Interviewer: The target is a DUF4411 domain-containing protein from the unclassified Parcubacteria group.

Target sequence: MTRPTSTESVYVIDTNILIGFDIWHPFKNCPDFWVKLESAIKDGKVILLDVVVDEVRPYNLGLTKWLKKQKDNGLIIKISDEVREEAVRINNQYKMINQNTGNSIADTYVIAFALLNGVGIFTRESPRKYSNQLYKIPDVCDKFGIAYKRSPAEIMSFIGINSINYT

Starting minibinder: MKKKKVKEFPEEEIEELWRELVASLLNSKTLTPEEYELMEKEYEKFEDDVYDAYKNNGGISFETLQKFFNKFKKKIKKILKKRK

Structure prediction before any mutation:
Amino acid sequence: MTRPTSTESVYVIDTNILIGFDIWHPFKNCPDFWVKLESAIKDGKVILLDVVVDEVRPYNLGLTKWLKKQKDNGLIIKISDEVREEAVRINNQYKMINQNTGNSIADTYVIAFALLNGVGIFTRESPRKYSNQLYKIPDVCDKFGIAYKRSPAEIMSFIGINSINYT
Amino acid sequence: MKKKKVKEFPEEEIEELWRELVASLLNSKTLTPEEYELMEKEYEKFEDDVYDAYKNNGGISFETLQKFFNKFKKKIKKILKKRK
Repeated sequence: MTRPTSTESVYVIDTNILIGFDIWHPFKNCPDFWVKLESAIKDGKVILLDVVVDEVRPYNLGLTKWLKKQKDNGLIIKISDEVREEAVRINNQYKMINQNTGNSIADTYVIAFALLNGVGIFTRESPRKYSNQLYKIPDVCDKFGIAYKRSPAEIMSFIGINSINYT
Repeated sequence: MKKKKVKEFPEEEIEELWRELVASLLNSKTLTPEEYELMEKEYEKFEDDVYDAYKNNGGISFETLQKFFNKFKKKIKKILKKRK
């Protein structure tokens, strides 16, 4: 077995995808989306990491409350020391972290988790435009053969949503 | 009331503008996945414009942010008009 190609059944989400979910699916207007996302997490189809949750700013009351519920229900996965070590190796090989800000540290953990566990990644990041830029999640996924989805339609279909209803 | 130059990227202001748009234009609507992708692509262009202006000028005024957001809002209205 050369690569974890069974990733079509399980995906870990990055911080940008979670923020995008909150923006496009306000809790007031789109409660069904959050019910379906929670079901996908409970079923083990979608993975939510502690390092991703920790990057979410607390000013979004709906998202903060929902995340606390997932944490209280034991549905947020704490990354292991093995994942942390792999993230260091990944960043040494494909530099992602901005030295001045520390930005993208969680991205290295997401990729390390996906690599070590043979799962895919949901991300909103685009590949970098120029080779002198820091590596983005799609760029690194391509290097390791990690499956990823960026399309909202593909992500919605995966969690069982065929249309976006604003009520 | 005069606003001072915004020193941080205006995430909260953008989210408030977006939530107002959802309430006014998208409320009670159902989007196809194709419509959603078109709208998300237009939102990405809007964010890129804001980020570029912010980086180039060391901040962004609410007037300039509103100008970019109104351009995006017109694109959303156009997508919605194509359905009927």

Designer: Every structure and every change in binding here is a computed prediction rather than a measurement.

Interviewer: The first round makes the binder swaps E12G, L26M and E44D. How does this variant bind compared with the start?

Designer: It is predicted to bind about as well. Met26 rests against target Tyr166 as leucine does. Gly12 gives up contact with target Tyr59, while Asp44 gains a salt bridge to target Arg124, so the effects may cancel. The start remains the running best.

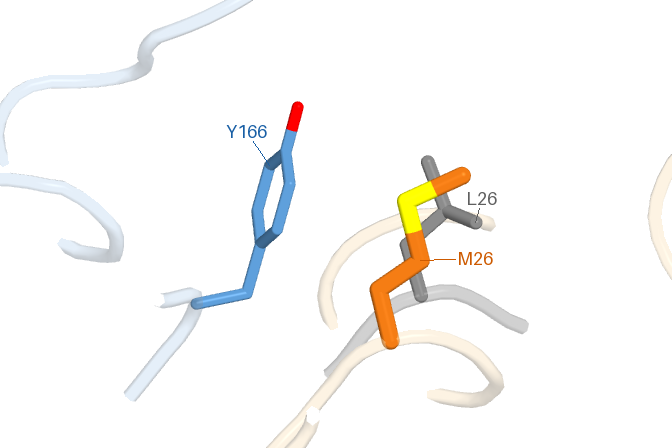
L26M beside target Tyr166, with the old side chain gray, the new one orange and target residues blue. Here and below, any dashes link polar atoms that lie close in one sampled model; the text goes by what most predictions agree on, which may be fewer bonds.

Interviewer: True or false: R19F with T30L would cost some binding.

Designer: True, predicted binding is lost. In the running best, Thr30 on the binder's strand hydrogen-bonds to target Asn165, and Arg19 only grazes the target. Leucine's side chain cannot make that bond, but the variant has no reliable placement, so the cause is uncertain.

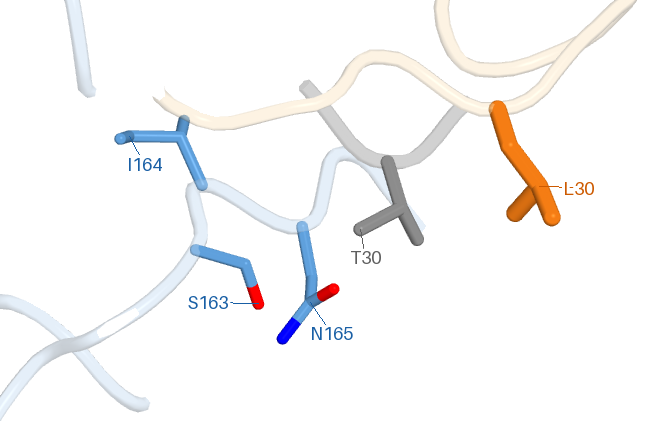
T30L laid onto the earlier design's pose, with target Ser163, Ile164 and Asn165.

Interviewer: Your verdict on L31I: a help, a hindrance or neither?

Designer: Neither, really, as modelled. Like leucine, Ile31 pairs its backbone with target Ile164 and lies against target Tyr166. This strand position seems to accept either hydrophobic shape. The running best stays.

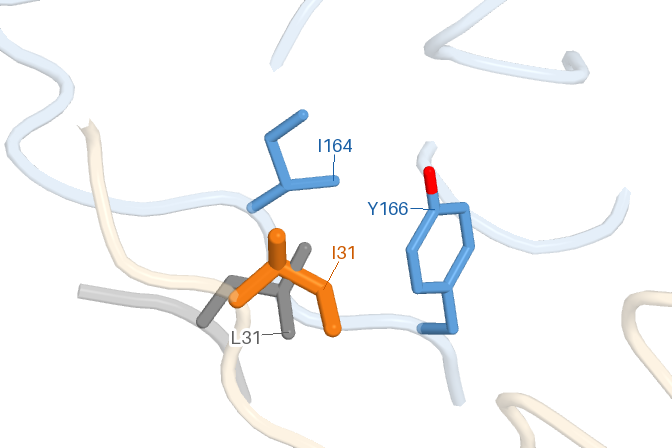
L31I with target Ile164 and Tyr166.

Interviewer: How does a variant with L31T, P33R and E37A compare?

Designer: It is predicted to bind more weakly, with no dependable pose. Besides changing Leu31, it alters the start of the second helix, where Pro33 meets target Ala153 and Asn162, and Glu37 hydrogen-bonds to target Ser151. Any of these swaps could be responsible.

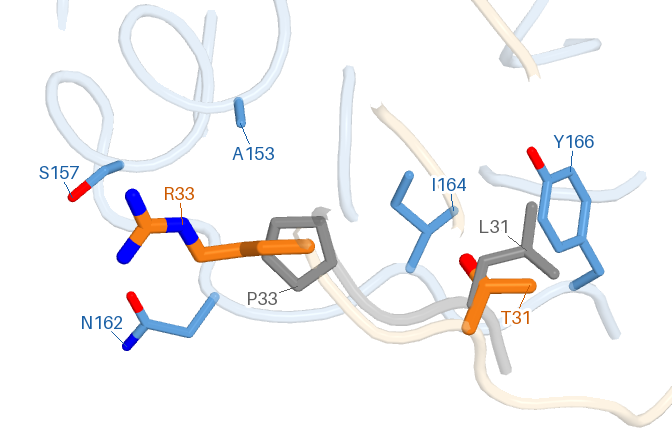
P33R and L31T with target Ala153, Asn162, Ile164 and Tyr166.

Interviewer: True or false: E11D, E12L and Y36F would cost binding.

Designer: False; predicted binding is retained, though the running best stays. Phe36 loses tyrosine's hydrogen bond to target His25 but still nestles among target Trp24, His25, Pro152, Met156 and Ile164, suggesting that the ring matters more than the hydroxyl. On the first helix, Asp11 picks up target Tyr59 as Leu12 and Glu15 let go.

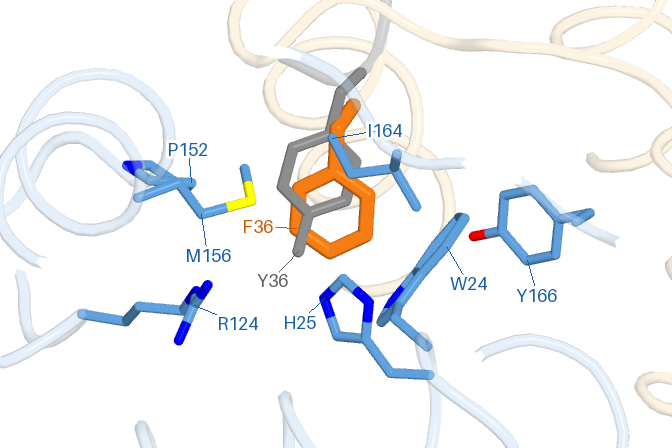
Y36F among target Trp24, His25, Pro152, Met156 and Ile164.

Interviewer: Are N27M and S28T a help, a hindrance or neither?

Designer: Neither, by prediction, so they are not kept. Met27, in a binder loop, gains contact with target Thr167. Thr28 preserves the hydrogen bond to target Tyr166, which runs between backbones and so does not require serine.

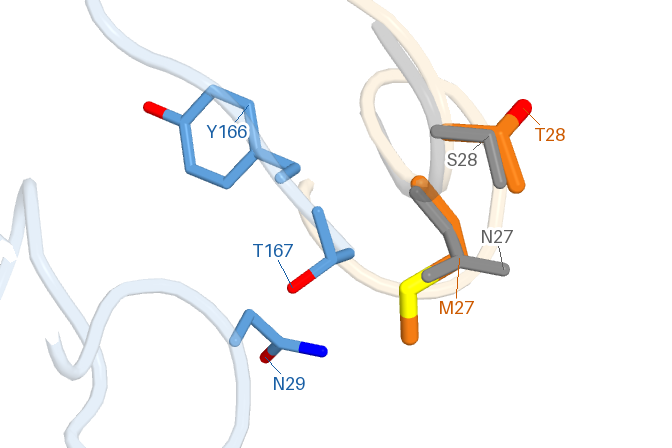
N27M and S28T with target Asn29, Tyr166 and Thr167.

Interviewer: Describe how the E40D variant binds compared with the running best.

Designer: It is predicted to bind more tightly, and becomes the running best. Asp40, on the second helix, keeps the salt bridge to target Arg124 and the contacts with target Trp24 and Pro152, and adds a hydrogen bond to that tryptophan. The shorter side chain probably positions its carboxylate better. Binder Glu11 also gains contact with target Tyr59.

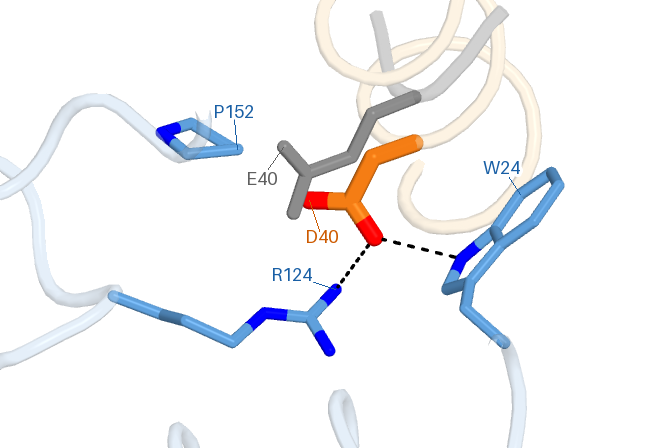
E40D with target Trp24, Arg124 and Pro152.

Interviewer: True or false: L26V with Y36H would cost binding.

Designer: True, and the predicted loss is large, leaving no trustworthy pose. Valine may be too short to reach target Tyr166 as Leu26 does, and the smaller, more polar histidine may suit Tyr36's largely hydrophobic pocket poorly. Their effects cannot be separated.

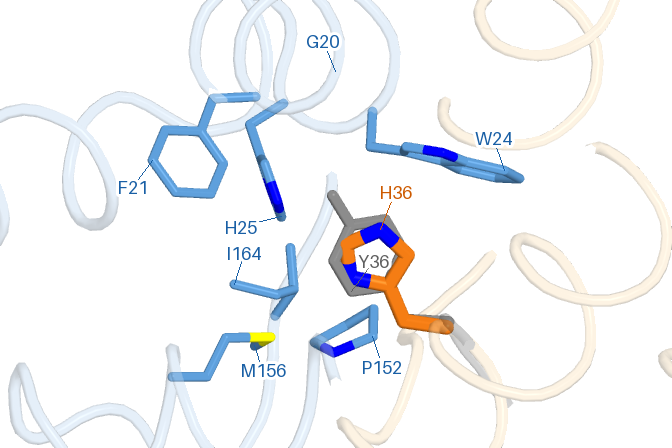
Y36H among target Trp24, His25, Pro152, Met156 and Ile164.

Interviewer: What is your verdict on E15Y, L31W and E47Y?

Designer: A hindrance, as computed. Tyr15 makes more contact than glutamate, hydrogen-bonding to target Asp22 and touching target Ile23 and Tyr59, while Tyr47 finds no lasting partner. Trp31 keeps its backbone bond but shifts from target Tyr166 to target Trp24 and Ile164, and binder Tyr43 loses its hold on that tryptophan. Crowding is one possible reason.

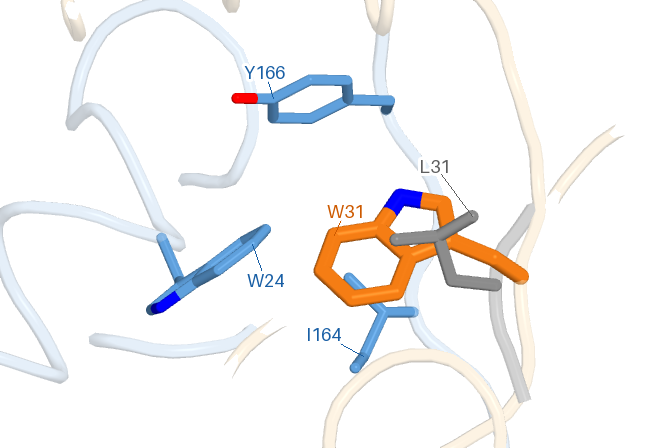
L31W with target Trp24, Ile164 and Tyr166.

Interviewer: How does the binder fare with E11M and L26K?

Designer: It is expected to bind far more weakly, and cannot be placed with confidence. In the running best, Glu11 lies against target Arg57 and Tyr59, and Leu26 against target Tyr166. Putting a charge into that hydrophobic contact could be costly, as could removing an acid near the arginine.

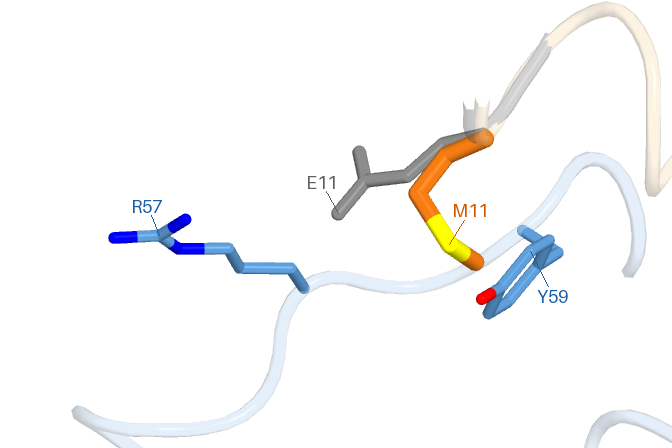
E11M laid onto the earlier design's pose, with target Arg57 and Tyr59.

Interviewer: True or false: S28I with L31K would cost binding.

Designer: True, much of the predicted binding is lost, and the pose is uncertain. Both swaps sit on the strand that pairs with target Ile164 and Tyr166. Lysine replacing hydrophobic Leu31 is a plausible cause, but this round does not isolate it.

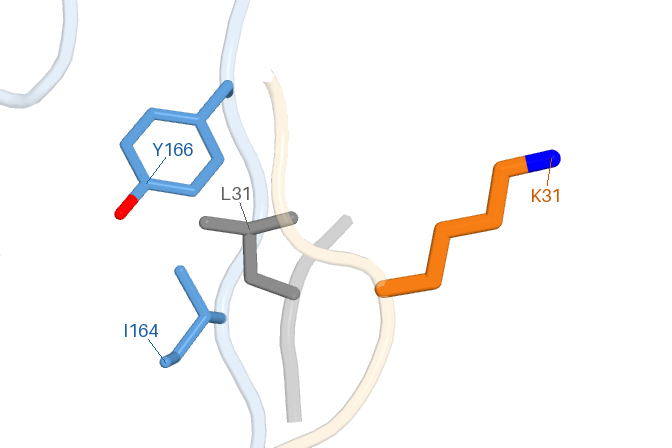
L31K with target Ile164 and Tyr166.

Interviewer: Do F9P and Y43L help, hinder or do neither?

Designer: They hinder predicted binding. Binder position 9, in a loop, has no stable target contact either way. Leu43 still touches target Ile23 and Trp24, but binder Trp18 and Asp40 stop packing against that tryptophan. Binder Leu26 reaches it instead, and Glu47 gains a salt bridge to target Arg124. A ring at 43 may fit better, or proline may disturb the fold.

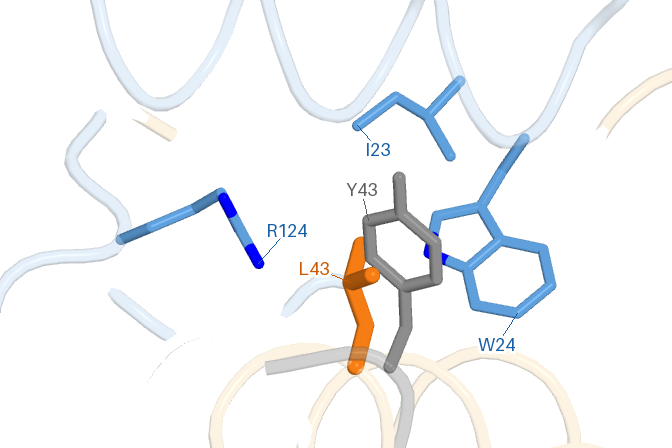
Y43L with target Ile23, Trp24 and Arg124.

Interviewer: Describe the binding with W18T and S28F.

Designer: It is predicted to be far tighter, making this the running best. Thr18 keeps contact with target Ile23, but gives up tryptophan's hydrogen bond to that residue's backbone and its contact with target Trp24. Nearby, binder Arg19 gains a salt bridge to target Asp22, and binder Glu12 and Glu15 meet target Tyr59 and Ile23, respectively. Perhaps less bulk lets the first helix settle. Phe28 keeps the backbone bond and adds contact with target Thr167, so either swap could be driving the gain.

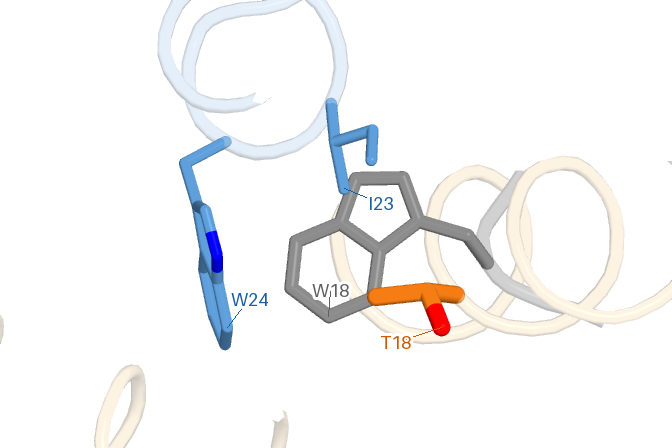
W18T with target Ile23 and Trp24, the old binder laid onto the new pose.

Interviewer: True or false: R19W with Y36R would cost binding.

Designer: True, the modelled loss is large, with no credible pose. Tryptophan cannot form Arg19's salt bridge to target Asp22, and Arg36 would bring a charge into the pocket lined by target Trp24, Met156 and Ile164. Both could hurt.

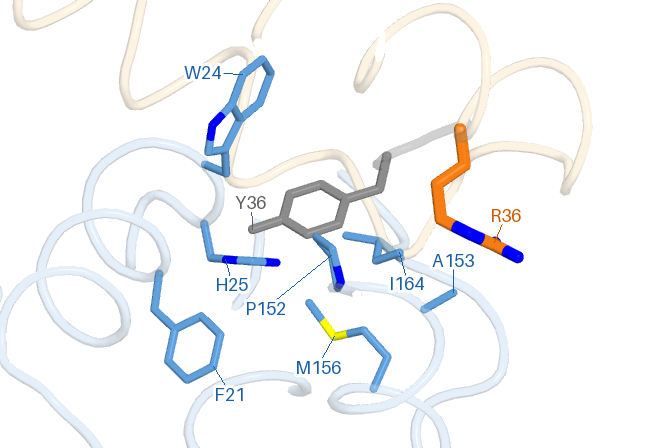
Y36R laid onto the earlier design's pose, among target Trp24, His25, Pro152, Met156 and Ile164.

Interviewer: And your verdict on L31K alone?

Designer: A large hindrance, by prediction. Lys31 keeps the backbone bond to target Ile164 and still touches target Tyr166, but loses leucine's packing against that isoleucine. Binder Lys29 also loses its backbone bond to target Tyr166. A hydrophobic side chain here apparently helps hold the strands together.

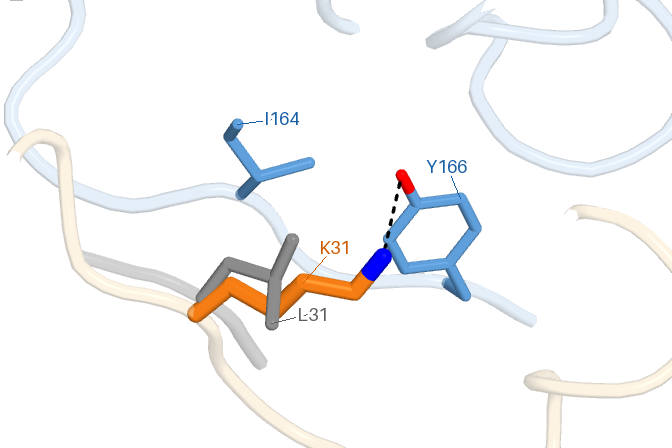
L31K beside target Ile164 and Tyr166.

Interviewer: How does a variant with L31I, Y43H and E44M compare?

Designer: It is predicted to bind more tightly, and becomes the running best. Ile31 preserves leucine's contacts. His43 keeps a ring against target Ile23 and Trp24 and adds hydrogen bonds to target Trp24 and Arg124, although binder Asp40 loses its own bond to the tryptophan. Met44 lies along that arginine in place of a salt bridge. Since L31I alone is neutral in an earlier background, the helix swaps are likelier contributors, but neither is isolated.

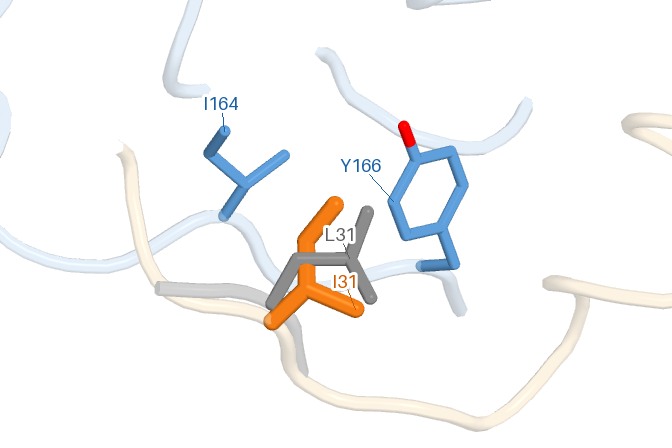
L31I beside target Ile164 and Tyr166.

Interviewer: True or false: E11Q would cost binding.

Designer: True, predicted binding is lost. Gln11 touches target Arg57 and Tyr59 but lacks glutamate's salt bridge to the arginine, and binder Glu15 loses its bridge there too. As the side chains are similar in size, charge probably makes the difference.

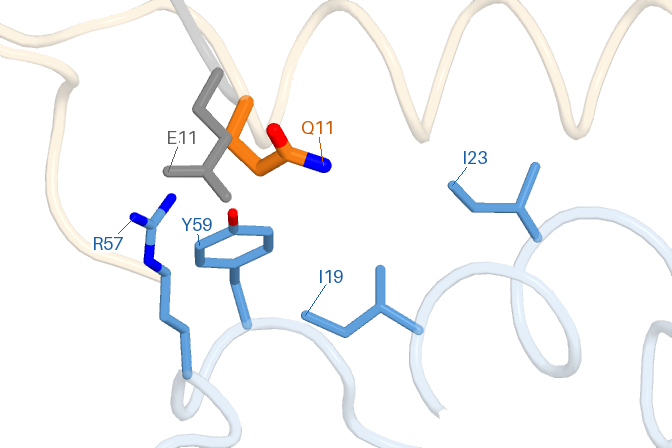
E11Q with target Ile19, Ile23, Arg57 and Tyr59.

Interviewer: Which design is best overall?

Designer: The one carrying W18T, S28F, L31I, E40D, Y43H and E44M. It is predicted to bind far better than the start, with a confidently modelled interface.

Final sequence: MKKKKVKEFPEEEIEELTRELVASLLNFKTITPEEYELMDKEHMKFEDDVYDAYKNNGGISFETLQKFFNKFKKKIKKILKKRK

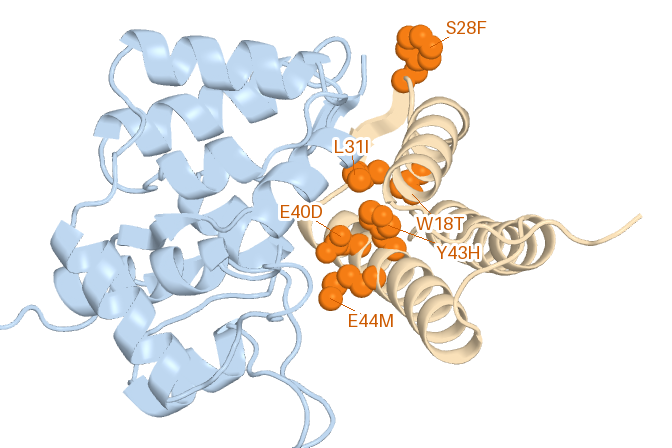
The final complex, with the target pale blue, the binder pale orange and side chains that differ from the start as orange spheres.

Interviewer: What does this target want from a binder?

Designer: The predictions favor a binder strand, positions 28 to 31, paired with target Ile164 through Tyr166, with leucine or isoleucine at 31. Around it they favor leucine or methionine at 26 against target Tyr166, and tyrosine or phenylalanine at 36 in the pocket beside target Trp24. Near target Trp24 and Arg124, they favor aspartate at binder position 40, and opposite target Arg57, an acid at 11.

The best design also has Thr18, Phe28, His43 and Met44, and keeps Arg19 facing target Asp22 and Thr30 facing target Asn165. Support for these, as for positions 26 and 36, comes only from combined swaps.

The predictions argue most clearly against lysine at 31 and against neutralizing Glu11. More tentatively, they disfavor positive charge at 26 or 36, a bulky ring at 31, and losing the ring at 43.